# An antibody Fv on the loops of a PAAR domain

The surface this antibody covers is a patch of loops on a PAAR domain-containing protein from Betaproteobacteria, where aromatic and aliphatic side chains lie among polar ones. All structures and outcomes here are computed, and no affinity has been measured.

Target sequence: MAQRPVIRKGDTTSHGGVVVTGDETVVIFGQPMARVGDQVTCPRCNGTHVIVEGIETTGSDRKTALEGMKTSCGATLIASQRFYQLG

Starting Fv: VH: QVQLVQSGAEVKKPGASVKVSCKASGYTFTKAAINWVRQATGQGLEWMGGMLIRFGVTGYAQKFQGRVTMTTNTAISTAYMELSSLRSEDTAVYYCVRAVRVEVGGETRYRYDPWGQGTLVTVSS VL: QSVLTQPPSASGTPGQRVTISCSGSSSNIGSNGASWYQQLPGTAPKLLIYSDNQRPSGVPDRFSGSKSGTSASLAIGGLQSEDEADYYCAADSDGSGLLLVFGGGTRLTVL

Here is the predicted structure of the unmutated complex.
């Protein structure tokens, strides 16, 4: 798999939503890195939304969210930085 | 005792690749980051890239983008840096360096030690 | 051209105090603090100071560090001939523990 940018708190979705939580112990360019289960807003969809797709890594207790991965309402995540990647 | 032990010196021809290893001991390998820094003879320190080991997330300096790959084998607590398409200006000592999170005065900071002993890579025809 | 600016050289006599400056920016030293490394000829760098003014165990207390705004300073008191080395400042540029930036180094001569 080609490497893909990691998602952070503050990143947007294809539905115009925003990632609003992340792992405060891992900061990338000033924003926490996002994981499966982190909260996401959605202006199109009712209810509470979360990141549902991620990649498993050695030593990590939660899957890491990458650009193009899905939220619970079917939106895709859009990275605002392309320097830090995982693949 | 926290330690990073690197592989031995390498002599390469232009266009070849080199892969340097960095074996960690004395700490939980996956809980820290590894950075790679090089130093040409008589020159300063140059950051090449690094990895958040727990997550496998890498960042590479723009100068090396497309030529450097950083990987790990966590089962043996070892990090690797591979540099391809070698040129004479890649002749340098290559270091691995551990980074760990510390809290100082309520702020998150990083501590960068130990350094590996260095691996001399010589690129000559 | 190094991201952090250090004087290229410094000198002192045994017993004196020497300071080495390091100038950065709000995005590196200002936000994330500074660290200092000693490099003796033919050896790997050794951590002297992290997080501006923290001294790891085993580093003599005659080494001290400070930060003011976007600049850092290393002070070496009671100068000894063994302190003759290259000294580098460094900073984390984004708070991730990666993306290190370095000064160009200061060669300290003990006269």
């Amino acid at each position: 798999m080609a490497q893909r940018p990691v998602i952070r708190k503050g990143d947007t979705t294809s539905h115009g939503g925003v990632v609003v939580t992340g792992d405060e112990t891992v900061v990338i360019f000033g924003q926490p890195m996002a994981r499966v289960g982190d909260q996401v807003t959605c202006p199109r969809c009712n209810g509470t939304h979360v990141i549902v797709e991620g990649i498993e890594t050695t030593g990590s207790d939660r899957k890491t969210a990458l650009e193009g991965m899905k939220t619970s309402c079917g939106a895709t995540l859009i990275a605002s930085q392309r320097f830090y990647q995982l693949g | 005792q926290v330690q990073l032990v690197q592989s031995g010196a390498e002599v390469k021809k232009p266009g070849a690749s080199v892969k340097v290893s960095c074996k960690a001991s004395g700490y939980t390998f996956t809980k820290a980051a590894i950075n790679w820094v090089r130093q040409a003879t008589g020159q300063g320190l140059e950051w090449m890239g690094g990895m958040l080991i727990r997550f496998g997330v890498t960042g590479y300096a723009q100068k090396f983008q497309g030529r450097v790959t950083m990987t790990t084998n966590t089962a043996i607590s070892t990090a690797y840096m591979e540099l391809s398409s070698l040129r004479s200006e890649d002749t340098a000592v290559y270091y691995c360096v551990r980074a760990v999170r510390v809290e100082v005065g309520g702020e998150t900071r990083y501590r960068y030690d130990p350094w590996g002993q260095g691996t001399l890579v010589t690129v000559s025809s | 051209q190094s991201v952090l600016t250090q004087p290229p050289s410094a000198s002192g006599t045994p017993g004196q105090r020497v300071t080495i400056s390091c100038s950065g920016s709000s995005s590196n030293i200002g936000s994330n603090g500074a660290s200092w490394y000693q490099q003796l000829p033919g050896t790997a760098p050794k951590l002297l100071i992290y997080s501006d003014n923290q001294r790891p165990s085993g580093v003599p207390d005659r080494f001290s560090g400070s930060k003011s705004g976007t600049s850092a300073s290393l002070a070496i008191g009671g100068l000894q001939s063994e302190d003759e080395a290259d000294y580098y400042c460094a900073a984390d540029s984004d708070g991730s523990g990666l993306l290190l930036v370095f000064g160009g180094g200061t060669r300290l001569t003990v006269l």

Numbering runs sequentially along each chain, and residues marked heavy or light belong to the antibody. Heavy CDR-H2 spans much of the patch, from target Val26 and Ser60 to Tyr84 and Gln85, while light CDR-L3 lies against target Phe29, Phe83 and Tyr84. Each mutant is compared with the reference, the best design so far, which is initially the starting Fv.

## 1. Heavy V57T

For heavy V57T, the predicted verdict is a greatly impaired binder. Heavy Val57 rests against target Val6, Tyr84 and Leu86, but the mutant cannot be placed reliably on the target. Threonine keeps valine's shape while trading a methyl for a hydroxyl, which probably lacks a partner in this nonpolar setting.

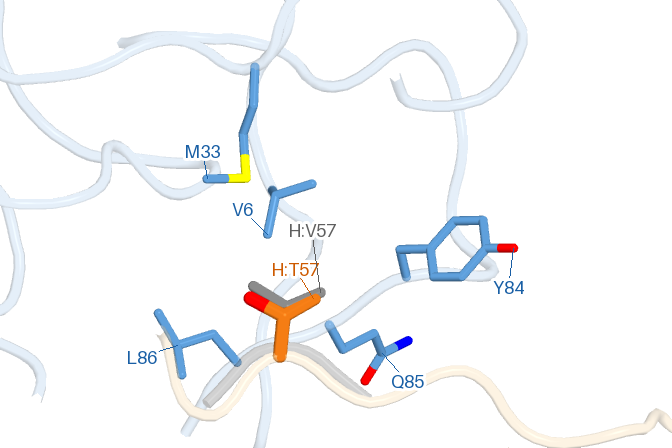
Heavy V57T overlaid on the reference pose near target Val6, Tyr84 and Leu86, with the old side chain gray, the new one orange and the target blue. In every panel, a dashed line is a polar contact in that particular model; some don't hold up in repeat predictions, and the text doesn't count them.

## 2. Heavy R54L and light D94Y

Heavy R54L with light D94Y is a probable large impairment. In the reference, heavy Arg54 forms a salt bridge with target Asp61, and light Asp94 hydrogen-bonds to target Tyr84. Both charges are removed and no dependable complex emerges, so the blame cannot be divided.

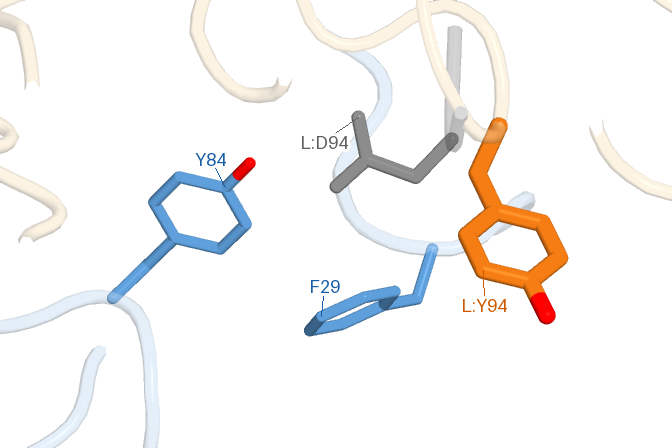
Light D94Y overlaid on the reference pose beside target Phe29 and Tyr84.

## 3. Light D94Q and L99W

Together, light D94Q and L99W are predicted to reduce affinity. Light Gln94 still touches target Phe29 but loses the aspartate's packing and hydrogen bond with Tyr84. Light Trp99 meets the same target residues as leucine, Phe29 and Phe83, so its bulk reaches no new partner. Bonds also shift elsewhere: heavy Arg54 loses one to target Thr57, while light Leu98 gains one to Tyr84. Neither mutation's effect is isolated.

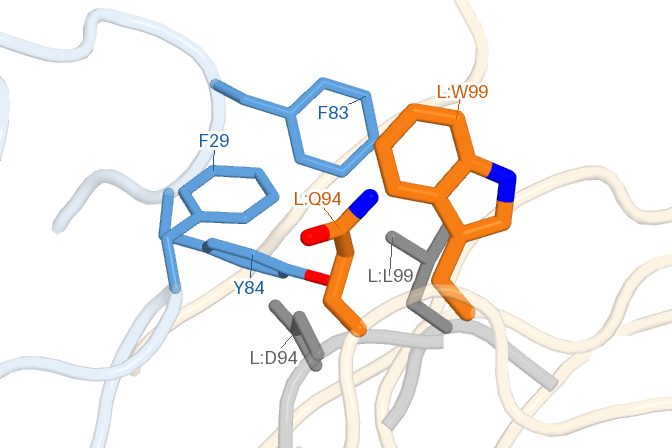
Light D94Q and L99W with target Phe29, Phe83 and Tyr84.

## 4. Heavy F55R

The heavy F55R mutation sharply decreases predicted affinity. Heavy Phe55 lies against target Val26, Met33 and Ser60, whereas the mutant's binding mode is uncertain. A flexible, charged side chain is probably a poor substitute for a flat ring on this largely nonpolar surface.

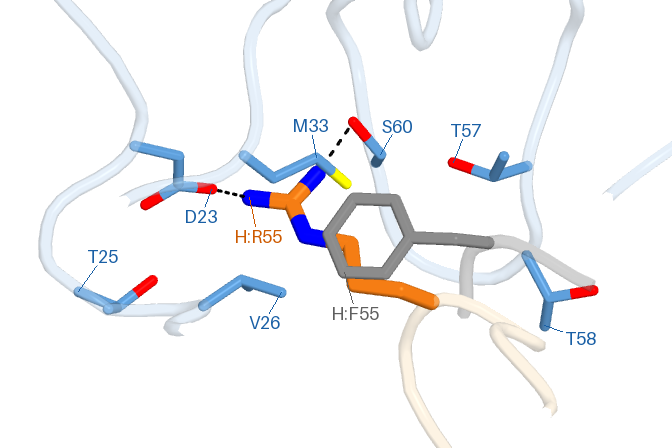
Heavy F55R near target Asp23, Val26, Met33 and Ser60.

## 5. Heavy G59N

The computed verdict on heavy G59N is a much weaker binder. Heavy Gly59 only grazes target Phe83 and Tyr84, yet with asparagine the complex has no well-defined arrangement. A side chain here may crowd the two rings or disturb the local backbone.

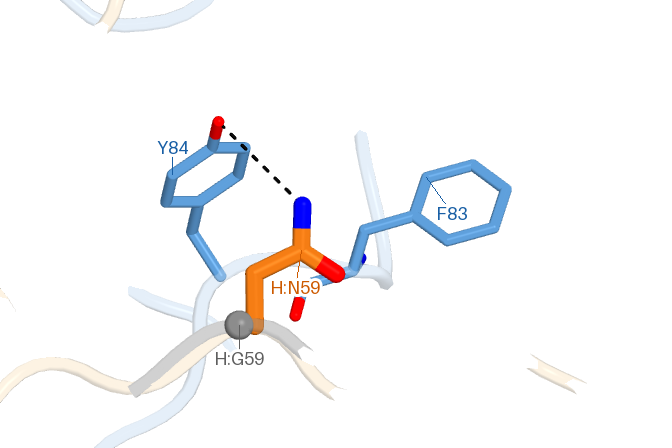
Heavy G59N beside target Phe83 and Tyr84.

## 6. Heavy L52V

Heavy L52V probably impairs binding severely. Heavy Leu52 makes only glancing contact with target Val26 and Ile28, and the mutant yields no trustworthy placement. So slight a contact hardly explains the loss; leucine may also support the shape of CDR-H2.

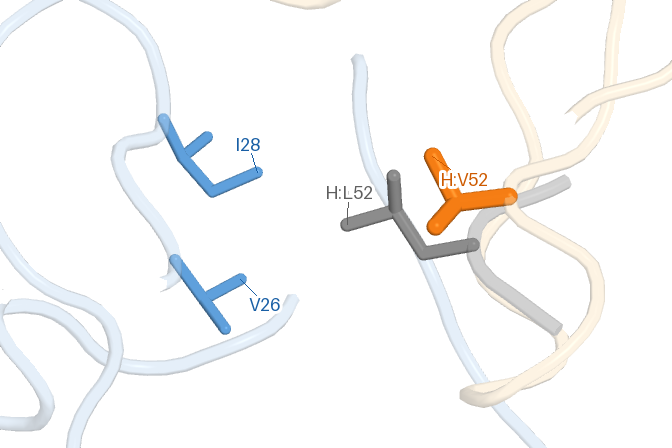
Heavy L52V near target Val26 and Ile28.

## 7. Heavy V57K

In the modelled complex, heavy V57K is strongly affinity-reducing. Lysine puts a long, charged chain where valine meets target Val6, Tyr84 and Leu86, and the docking is again unresolved. Together with the threonine mutant, this suggests a site that favors a compact hydrocarbon.

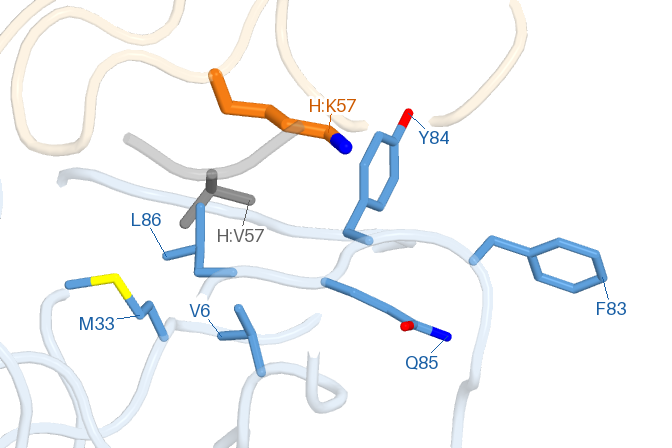
Heavy V57K among target Val6, Met33, Tyr84 and Leu86.

## 8. Heavy L52G

Heavy L52G is expected to lower affinity greatly. The side chain that brushes target Val26 and Ile28 is gone, and no clear binding mode remains. Both smaller replacements fare badly, consistent with a need for leucine's length and bulk.

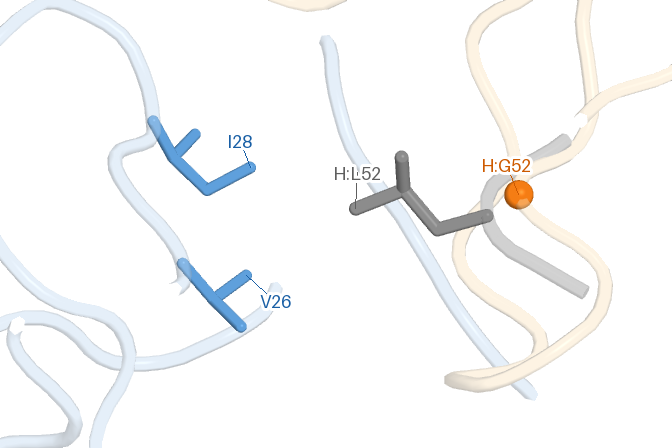
Heavy L52G near target Val26 and Ile28.

## 9. Heavy F55Y and G56E

For heavy F55Y with G56E, the predicted verdict is a greatly improved binder. Heavy Tyr55 keeps the ring's contacts with target Val26, Met33 and Ser60, reaches Arg35, and hydrogen-bonds to Asp23. Unlike arginine, it adds a polar tip while preserving the aromatic face. Heavy Glu56 replaces a glycine that scarcely met the target; it lies against target Thr57 and hydrogen-bonds to the backbone and side chain of Thr58.

Nearby, heavy Thr74 gains a bond to target Thr58 and heavy Leu52 settles against Ile28, although heavy Val57 leaves Leu86. Either mutation or both could supply the gain. This mutant becomes the reference.

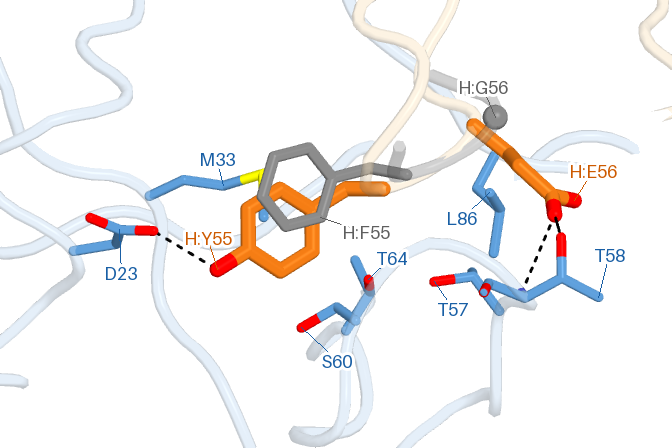
Heavy F55Y and G56E with target Asp23, Met33, Thr57, Thr58 and Ser60.

## 10. Heavy E56D and G59T

Heavy E56D with G59T brings a probable steep loss of affinity. The shorter heavy Asp56 retains the hydrogen bonds to target Thr58, and heavy Thr59 now presses on target Phe83 and Tyr84. However, heavy Trp47 loses target Phe83, heavy Thr58 loses its bond to Gln3, and heavy Val57 exchanges Val6 for Met33 and Leu86. The added side chain may displace its neighbors, as suspected for G59N, though E56D could contribute.

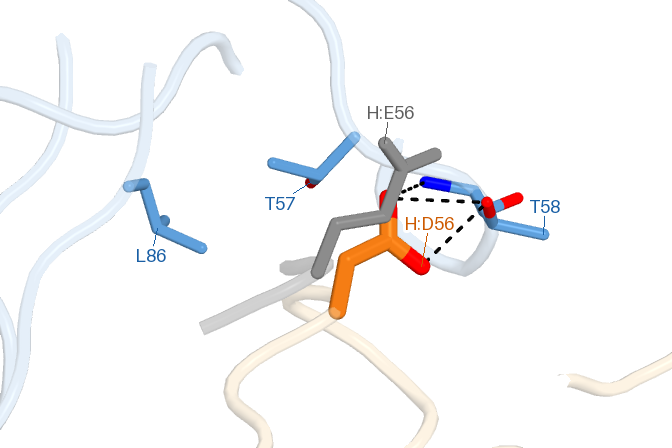
Heavy E56D beside target Thr57, Thr58 and Leu86.

## 11. Heavy G59D and light L99T

Combined, heavy G59D and light L99T are predicted to reduce affinity drastically. One puts a charge beside target Phe83 and Tyr84; the other shortens and polarizes the leucine covering Phe29 and Phe83. Either could upset this aromatic patch, but the model is too uncertain to show new contacts.

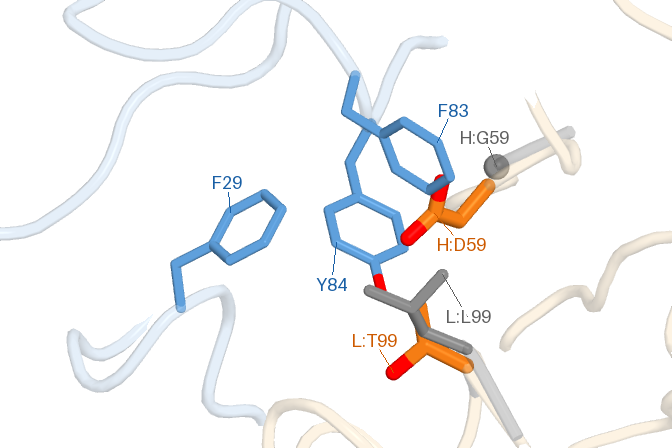
Heavy G59D and light L99T overlaid on the reference pose near target Phe29, Phe83 and Tyr84.

## 12. Heavy E56S and G59L

The heavy E56S and G59L pair greatly decreases computed affinity. Serine lacks the reach that glutamate uses to bond with target Thr58, and leucine adds bulk beside Phe83 and Tyr84. No reliable complex is found. The effects are inseparable, but every mutant replacing heavy Gly59 fares badly, whether the newcomer is polar, charged or hydrophobic.

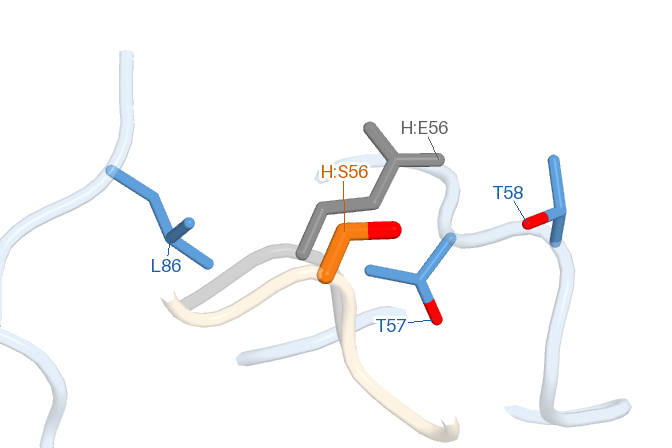
Heavy E56S near target Thr57, Thr58 and Leu86.

## 13. Light G95N

For light G95N, the predicted verdict is a far stronger binder. Like glycine, light Asn95 only skims target Val27, so its own contacts do not explain the gain. Its neighbor, light Asp94, acquires a hydrogen bond to the backbone of target Phe29, while heavy Leu52 and Arg54 lose contact with target Ile28 and Gly59, respectively. Replacing glycine may steady CDR-L3 in a useful conformation. This mutant becomes the reference.

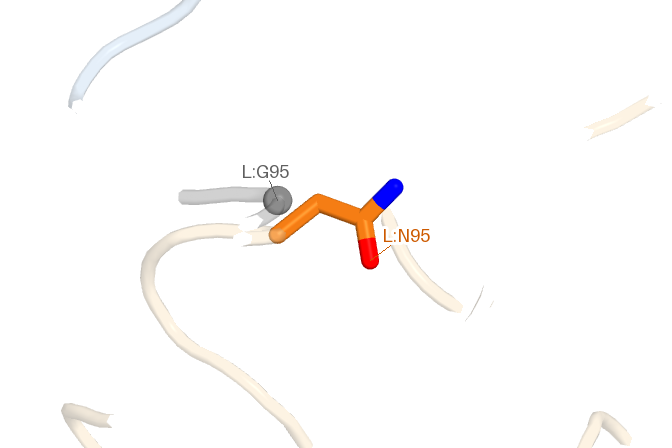
Light G95N, with no target residue close enough to be drawn.

## 14. Heavy T30V and light N95T

Heavy T30V with light N95T probably leaves affinity about the same. Heavy Val30, in CDR-H1, touches target Gly59 just as threonine does, and light Thr95 remains at the margin of target Val27. Unless opposing effects cancel, neither the hydroxyl at heavy 30 nor the amide at light 95 is essential. The reference is unchanged.

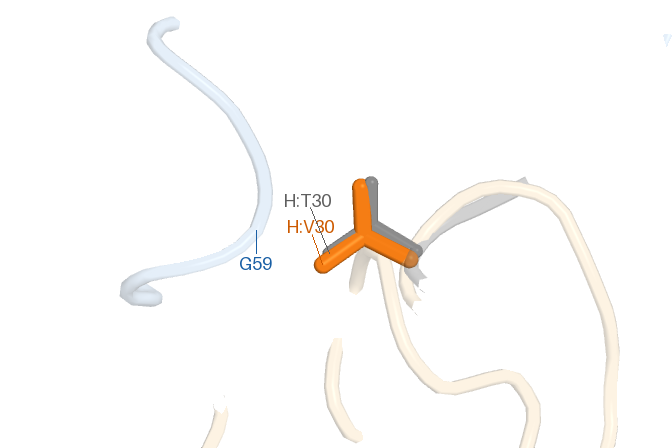
Heavy T30V beside target Gly59.

## 15. Light D94N

On the modelled target, light D94N is strongly affinity-reducing. Light Asn94 keeps the packing against target Phe29 and Tyr84 and the hydrogen bond to Tyr84, but loses the bond to the Phe29 backbone. Light Leu99 also parts from target Phe29, and heavy Arg101 from Thr25. The two side chains are nearly the same size, so the carboxylate, a stronger hydrogen-bond acceptor, seems to matter.

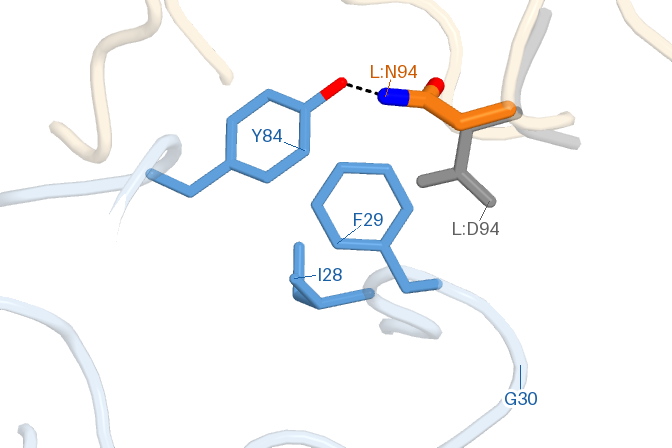
Light D94N with target Ile28, Phe29, Gly30 and Tyr84.

## What the target asks of a binder

The best design is mutant 13, carrying heavy F55Y, heavy G56E and light G95N. Its interface is confidently modelled, and it is predicted to bind far better than the starting Fv.

Final Fv: VH: QVQLVQSGAEVKKPGASVKVSCKASGYTFTKAAINWVRQATGQGLEWMGGMLIRYEVTGYAQKFQGRVTMTTNTAISTAYMELSSLRSEDTAVYYCVRAVRVEVGGETRYRYDPWGQGTLVTVSS VL: QSVLTQPPSASGTPGQRVTISCSGSSSNIGSNGASWYQQLPGTAPKLLIYSDNQRPSGVPDRFSGSKSGTSASLAIGGLQSEDEADYYCAADSDNSGLLLVFGGGTRLTVL

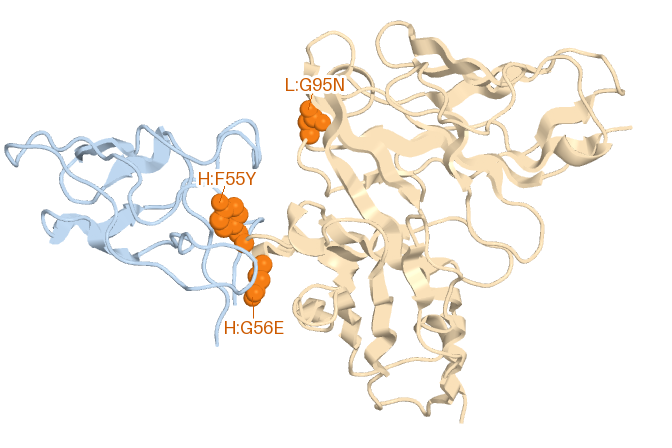
The final complex, with the target pale blue, the binder pale orange and side chains that differ from the start as orange spheres.

In CDR-H2, the predictions favor a ring at heavy 55 over target Val26 and Met33, with tyrosine also reaching Asp23, accompanied by glutamate at heavy 56 toward target Thr58. They favor keeping leucine at heavy 52, valine at heavy 57 against target Val6 and Tyr84, and glycine at heavy 59. Heavy Arg54, which now forms its salt bridge with target Asp23, is also worth retaining, although it is never varied alone.

In CDR-L3, they favor aspartate at light 94, bonding to target Tyr84 and the Phe29 backbone, followed by asparagine or perhaps threonine at light 95. Leucine at light 99 suits target Phe29 and Phe83, on evidence from paired mutations only.

The changes they disfavor are shrinking heavy 52, replacing the ring at heavy 55 with a charged chain, making heavy 57 polar, adding a side chain at heavy 59 and neutralizing light 94.